Engineer: The target is a subtilase-type protease inhibitor from an unclassified Streptomyces: MVFTVAHGSGAPTDTVMRASTLSCSYTAEGTHPAPRAACDALNATDGELDRLLATPNASRACPKHFAPVTVTADGVLHGRRVAWKHTFSNACMMSATLNGNPVYAF

The starting binder is a nanobody, numbered sequentially rather than by an antibody scheme: EVQLQASGGGLVQAGGSLRLSCAASRSIAGAFNLGWYRQAPGKQRELVASIFINGYTKYPDSVKGRFAISRDNAENTVYLQMNSLKPEDTAVYYCNTIDRYFRMFWGQGTQVTVSS

Backbone model:
């Protein structure tokens, strides 16, 4: 699995700001700084990666400006091909949604 | 934890300039995003300037060309240079960081008042 954070709405020319690799087999491995915690969170999605965005109540009010940031997940998870992405309207909304999510904490 | 201290606000005549500073209690070198926001009475907080870890900057049209965000990683400080100030720029200005783990921290506001 490869995870990226990029400026933009997911266009191929968007600048990738951060990337991490993660292998969730018998052992949790990769360039991810906390691979076990990331694998546990990823496995808890049961292959539905939109569940990474199901944060209860973002308590922080964010301005509604448009400066998009896109997160991606690509590779193989439990024998299935994954090609998933989500675009946040701005960095504040991304922080409010992903705060404490270990998968993108790299 | 990052503690942020914003300063440099004050009263200035229209057409004037101010430089806001936001001192961080920890290194900002790895911060994913640094930003300045403002809130005028009766209005919602709005983005004024933002800078990403890769150096990309974002400004709303209302301040583009007049305001410039910068960072000094050695001094752990974020700046907002505000030029050609207008009465409409009157607000409380807040600095903000999003760290490498996507945790968000806000500073206390500094008042900017632009007289006509």

Where does it sit?

Analyst: Its CDR1 and CDR2 loops cover the target's strand residues V5, H7, M17 and V69, while CDR3 lies along the helical stretch around A91 to S95. The framework meets the target's loop at P63 and H65. Every structure and binding effect here is a computed prediction, with nothing measured.

Engineer: The first round is A31S/N33F/N54D/K58R. Binder A31 has no stable contact, while N33, N54 and K58 touch target A91, M17 and A67, respectively. What happens?

Analyst: Predicted affinity is far lower, and the binder cannot be placed reliably. A bulky phenylalanine might crowd target A91, but the swaps cannot be judged separately.

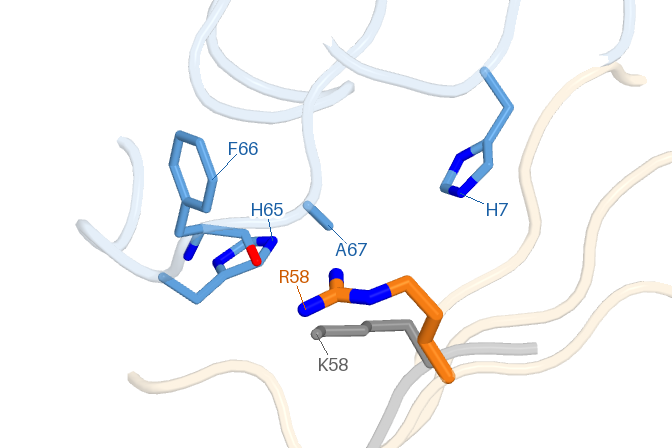
K58R overlaid on the earlier pose near target H65 and A67, with the old side chain gray, the new orange and target residues blue. Dashes in these pictures mark polar contacts in a single prediction; the description keeps to bonds found in a majority of the models.

Engineer: What about F52I/F102S? Binder F52 rests on target M17, V69 and A91. F102 meets target R18, M94 and Y104, with a backbone hydrogen bond to S95.

Analyst: The pair is predicted to destabilize the complex severely, leaving its geometry uncertain. Removing both aromatic rings probably sacrifices too much nonpolar contact.

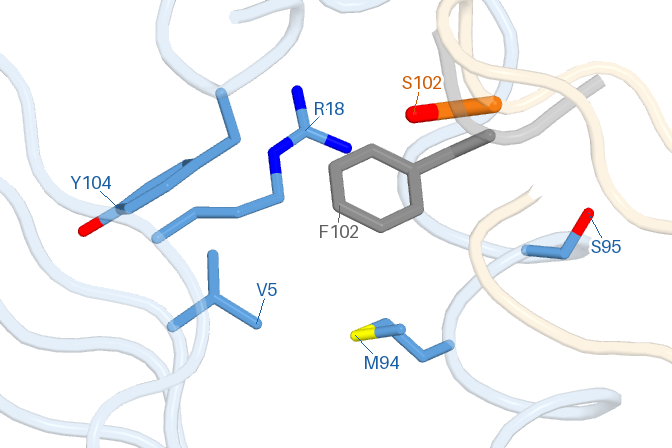
F102S on the earlier pose, near target R18, M94 and Y104.

Engineer: F52Y/N54A/Y56F/F102M revisits those positions and binder N54, and changes Y56, which hydrogen-bonds to target H7. And then?

Analyst: Predicted affinity is about the same, so the starting design stays. Y52 adds target H7, A54 keeps M17, and F56 trades H7 for T15 and M17. M102 touches target M94 and L98 and keeps the backbone bond. Retaining large, mostly nonpolar side chains may preserve the fit.

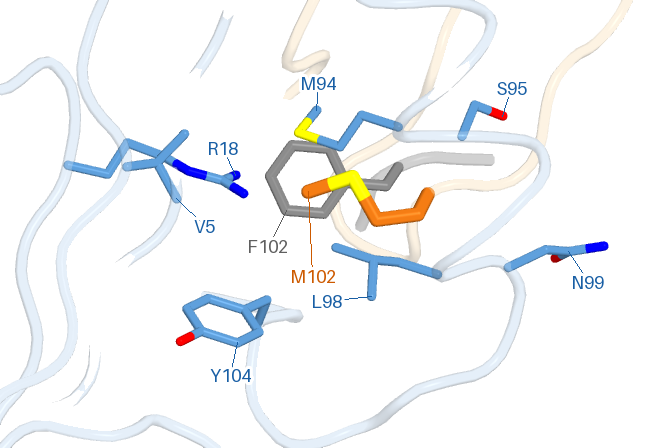
F102M beside target M94, S95 and L98.

Engineer: Next is F32I/N54R/Y56I/F102Y. Alongside the positions just discussed, it changes binder F32, which lies against target V5, M17 and M94.

Analyst: The modelled interaction gets much weaker, with no dependable pose. Isoleucine may fit the nonpolar patch less well than a flat ring, though any of the swaps could contribute.

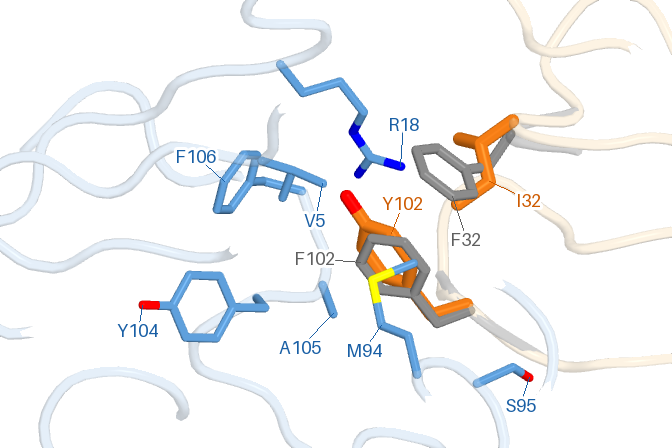
F102Y and F32I on the earlier pose, near target V5, R18 and M94.

Engineer: How about I98S/F102Q? Binder I98 sits on target A91 and S95, and F102 on nearby M94.

Analyst: The predicted effect is strongly negative, and no clear placement emerges. Both swaps put polar groups where hydrocarbon covered the helix, which plausibly makes burial less favorable.

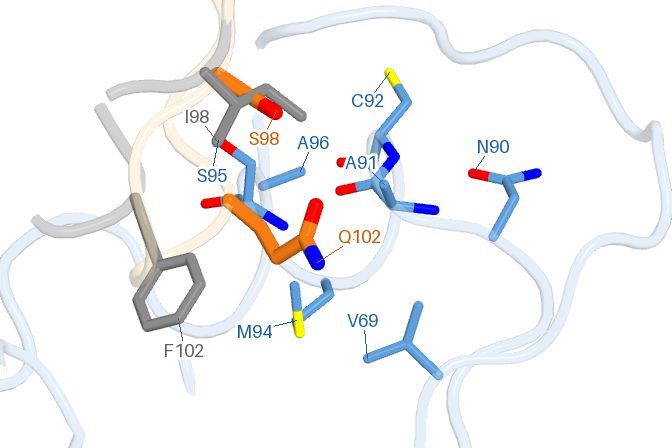
F102Q and I98S on the earlier pose, near target A91, M94 and S95.

Engineer: I98V/Y101F shortens that same isoleucine and removes the hydroxyl from binder Y101, which touches target A105. What follows?

Analyst: It is predicted to weaken binding sharply, and the pose is unresolved. The starting contacts do not explain so large a loss from such conservative swaps.

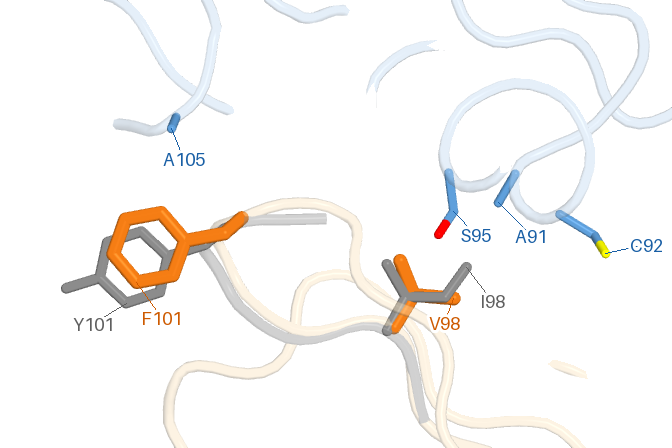
Y101F and I98V on the earlier pose, near target A91, S95 and A105.

Engineer: And I98N/M104Q? Binder I98 covers target A91 and S95, and binder M104 meets target R60, C92 and S95.

Analyst: Predicted affinity drops a long way, without a trustworthy pose. Amides need hydrogen-bond partners when buried, and this face of the helix may not offer suitable ones.

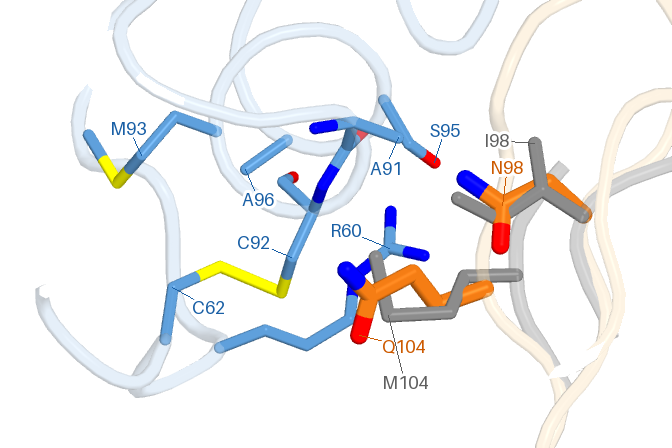
M104Q and I98N on the earlier pose, near target A91, C92 and S95.

Engineer: F32N/M104K changes the binder's ring over target M17 and M94, and its methionine by C92. How does it fare?

Analyst: It is predicted to destabilize the complex greatly, and the arrangement is uncertain. Asparagine removes nonpolar cover, and lysine may bring a positive charge close to target R60. Either could be costly.

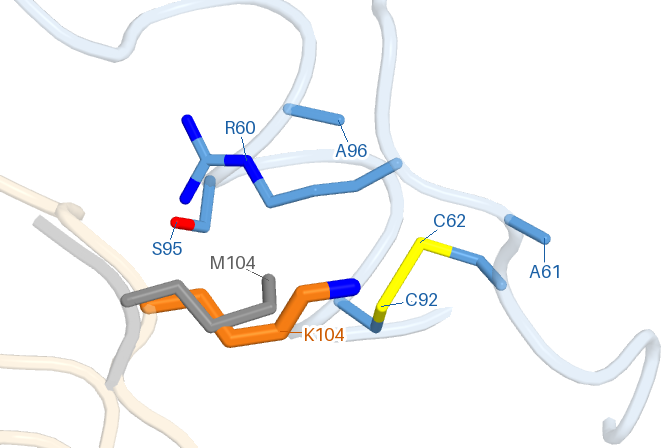
M104K on the earlier pose, near target R60, C92 and S95.

Engineer: Now N33V/N54D/Y56T/K58Y. The old binder residues touch target A91, M17, H7 and A67, in that order.

Analyst: This is predicted to strengthen binding and becomes the best design so far. D54 and T56 both hydrogen-bond to target H7, and Y58 spans H65 and A67. V33 only grazes A91, and binder M104 loses S95. Added polar bonding and broader loop coverage probably outweigh those losses, though no swap is isolated.

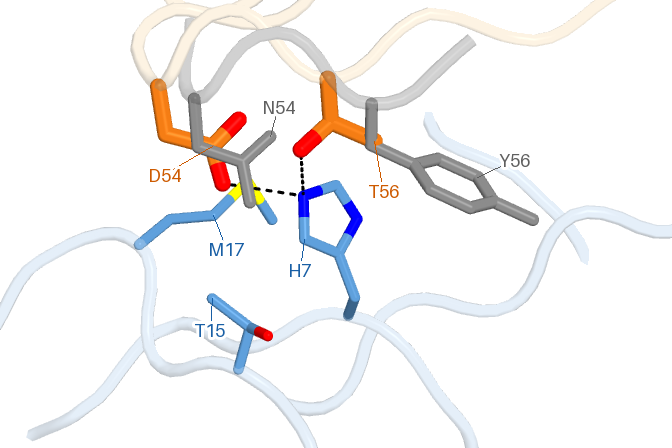
N54D and Y56T beside target H7, T15 and M17.

Engineer: From that design, Y58R replaces the tyrosine lying on target H65 and A67. What does it do?

Analyst: The modelled interaction gets weaker, so Y58 stays. Arginine leaves both residues and only brushes target H7. A rigid ring seems to cover this loop better than a flexible, charged chain.

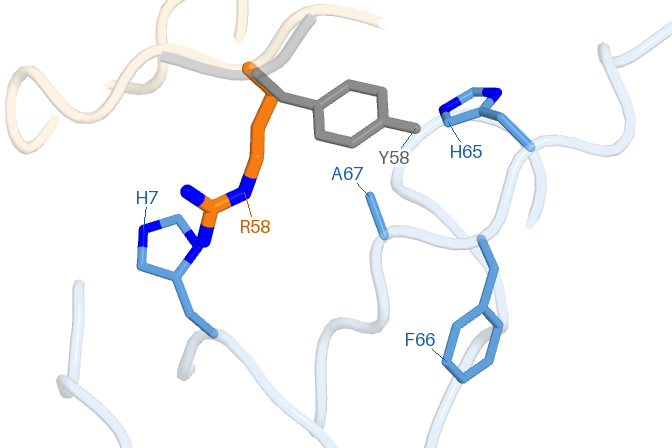
Y58R near target H7, H65 and A67.

Engineer: What of F32L/R103I? Binder F32 covers target V5, M17 and M94, while R103 lightly contacts S95 and N99.

Analyst: Predicted affinity is much lower. L32 keeps target M94 and gains R18 but loses V5 and M17, while I103 remains peripheral. That points toward the missing ring, although R103I may contribute.

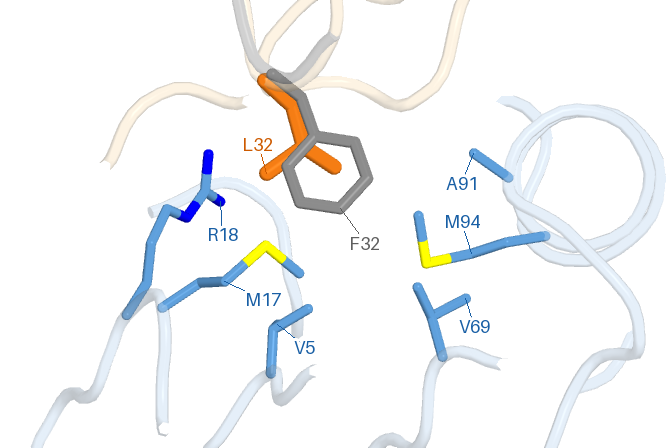
F32L among target V5, M17, R18 and M94.

Engineer: Then F102R alone. The phenylalanine now touches target M94, L98 and Y104, and its backbone bonds to S95.

Analyst: The predicted effect is heavily negative, and the binder has no reliable placement. A positive charge probably suits neither this nonpolar pocket nor the neighboring target R18.

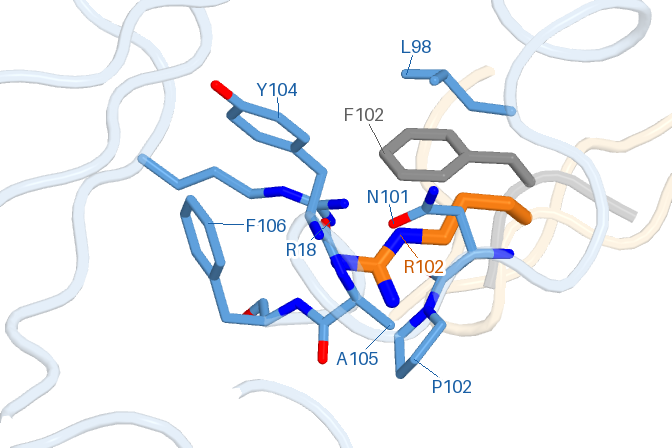
F102R on the earlier pose, near target R18, L98 and Y104.

Engineer: T56S removes a methyl group from the threonine that rests against target H7 and hydrogen-bonds to it. Does that register?

Analyst: It is predicted to weaken binding greatly. Serine keeps the hydrogen bond but loses the close fit against H7. The methyl may supply contact and steady the hydroxyl, so the bond alone seems insufficient.

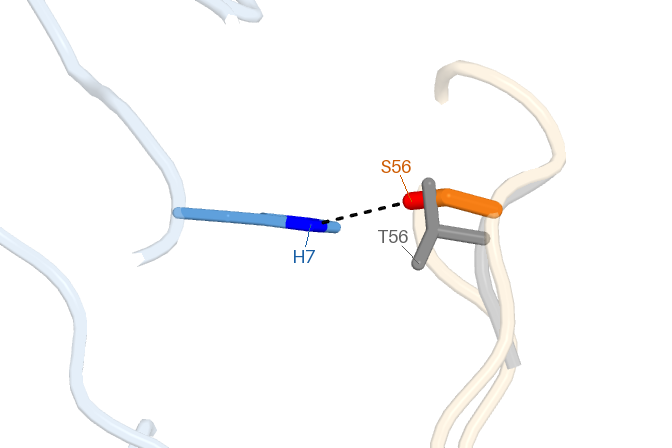
T56S beside target H7.

Engineer: V33N/I53V restores the binder's original asparagine, where valine skims target A91, and shortens I53, which has no consistent contact. The result?

Analyst: The pair is predicted to stabilize the complex and is carried forward. N33 regains fuller contact with target A91, V53 just reaches R18, and binder D54 now nestles against H7. The loops may seat better, but the credit cannot be divided.

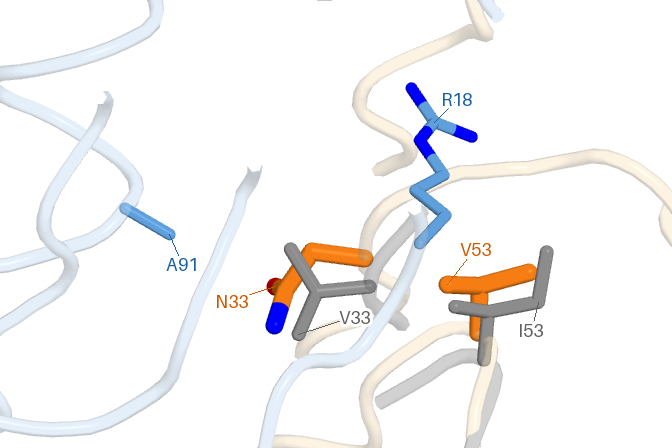
V33N and I53V near target R18 and A91.

Engineer: Next, L34M/D54N/T56Y/Y58R. Binder L34 has no regular target contact, D54 and T56 bond to target H7, and Y58 covers H65 and A67.

Analyst: Predicted affinity falls steeply. M34 stays off the target and N54 keeps its bond to H7, but Y56 makes none. R58 bonds to the backbone of target F66 yet loses H65. The looser hold on both histidines probably matters, consistent with Y58R alone.

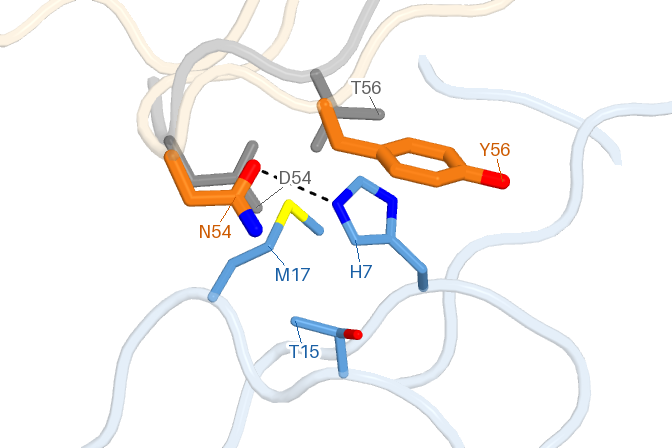
D54N and T56Y beside target H7, T15 and M17.

Engineer: And D54Y/Y58Q/F102S/R103K? These binder positions currently meet target H7 and M17, the H65 loop, the M94 pocket and the rim around N99, respectively.

Analyst: The modelled interaction becomes far weaker. Q58 gains a hydrogen bond to target H7 but leaves H65, and positions 54 and 56 lose their H7 bonds. S102 retains only its backbone bond, and K103 stays marginal. The emptied pocket and disrupted H7 contacts probably both count.

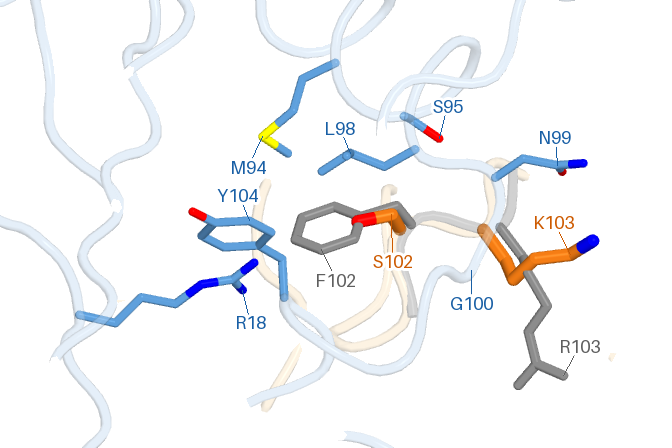
F102S and R103K near target M94, S95, L98 and N99.

Engineer: F102Y alone adds a hydroxyl to the ring sitting on target M94, L98 and Y104. What happens?

Analyst: Predicted affinity is higher, making this the best design so far. Y102 keeps those contacts and the S95 bond, and adds hydrogen bonds to target R18 and the backbone of target Y104. Tyrosine apparently fills the pocket while satisfying its polar edge. The round four loss therefore probably reflects the accompanying swaps or the different background.

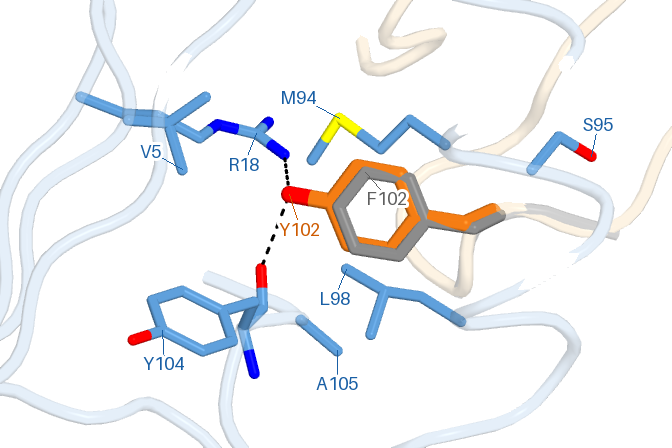
F102Y among target R18, M94, L98 and Y104.

Engineer: From there, N33Y/T56Q enlarges the binder residue on target A91 and the one bonded to H7. How does that go?

Analyst: It is predicted to destabilize the complex badly, and the binder adopts another pose. Y33 meets target C92, and Q56 moves to H65. The larger side chains may not fit the earlier arrangement.

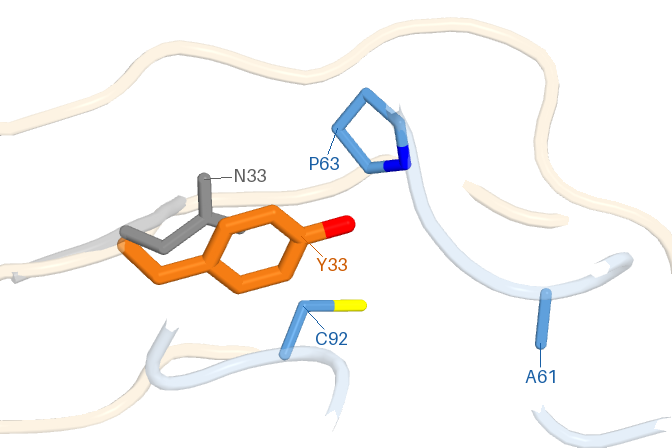
N33Y near target P63 and C92, with the old binder overlaid on the new pose.

Engineer: What about F32Y/N33D/T56N/Y101F? Binder F32 covers target V5, M17, V69 and M94, N33 touches A91, and T56 bonds to H7. Y101 lies on target P102 and A105, with a backbone-to-backbone bond to G100.

Analyst: The predicted effect is strongly negative, again with a changed pose. Y32 shifts to target A67 and A91, D33 glances off P63, N56 loses steady contact, and F101 moves to M17 and R18. Extra polarity at 32 and 33 may disfavor the earlier fit, but the rearrangement obscures the cause.

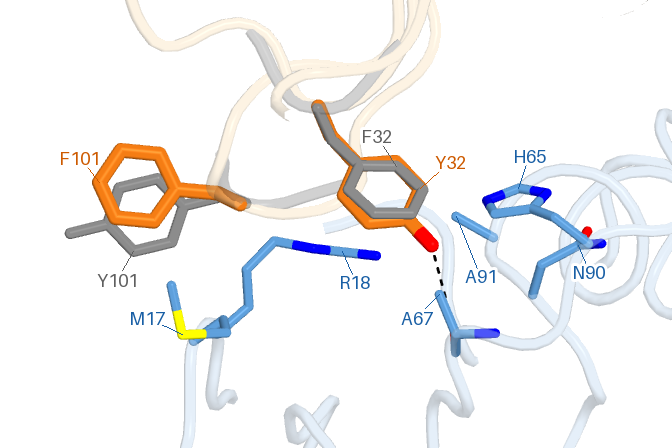
F32Y and Y101F near target M17, R18, A67 and A91, with the old binder overlaid on the new pose.

Engineer: Which design is best overall?

Analyst: The one carrying I53V/N54D/Y56T/K58Y/F102Y, with a confidently modelled interface and far higher predicted affinity than the start: EVQLQASGGGLVQAGGSLRLSCAASRSIAGAFNLGWYRQAPGKQRELVASIFVDGTTYYPDSVKGRFAISRDNAENTVYLQMNSLKPEDTAVYYCNTIDRYYRMFWGQGTQVTVSS

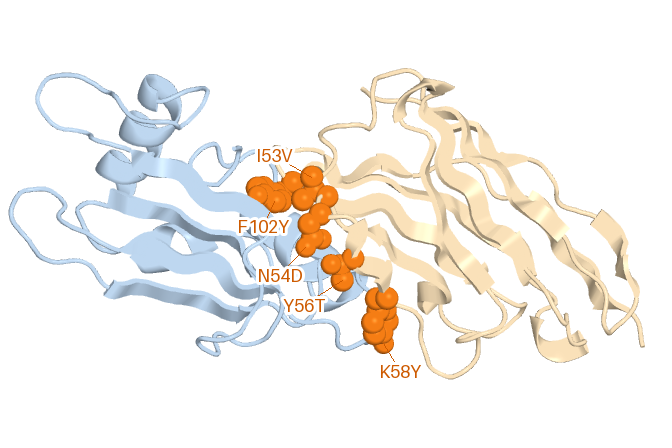
The final complex, target pale blue and binder pale orange, with side chains that differ from the start as orange spheres.

Engineer: So what does this target want from a binder?

Analyst: The predictions favor a nonpolar center with well-placed hydrogen bonds around it. Single swaps give the clearest evidence: tyrosine at binder 102 for the pocket by target M94 and R18, threonine over serine at 56 against H7, and tyrosine over arginine at 58 across H65 and A67.

Combined swaps suggest keeping F32 and an aromatic 52 over target M17 and V69, D54 beside H7, and a compact N33 on A91. They also favor I98 and M104 along the helix, and Y101 by target P102 and A105.

The predictions argue against small or charged residues at binder 102 and, less directly, against bulky rings at 33 and polar replacements at 32, 98 and 104. Even removing a methyl group can be costly when the hydrogen bond survives.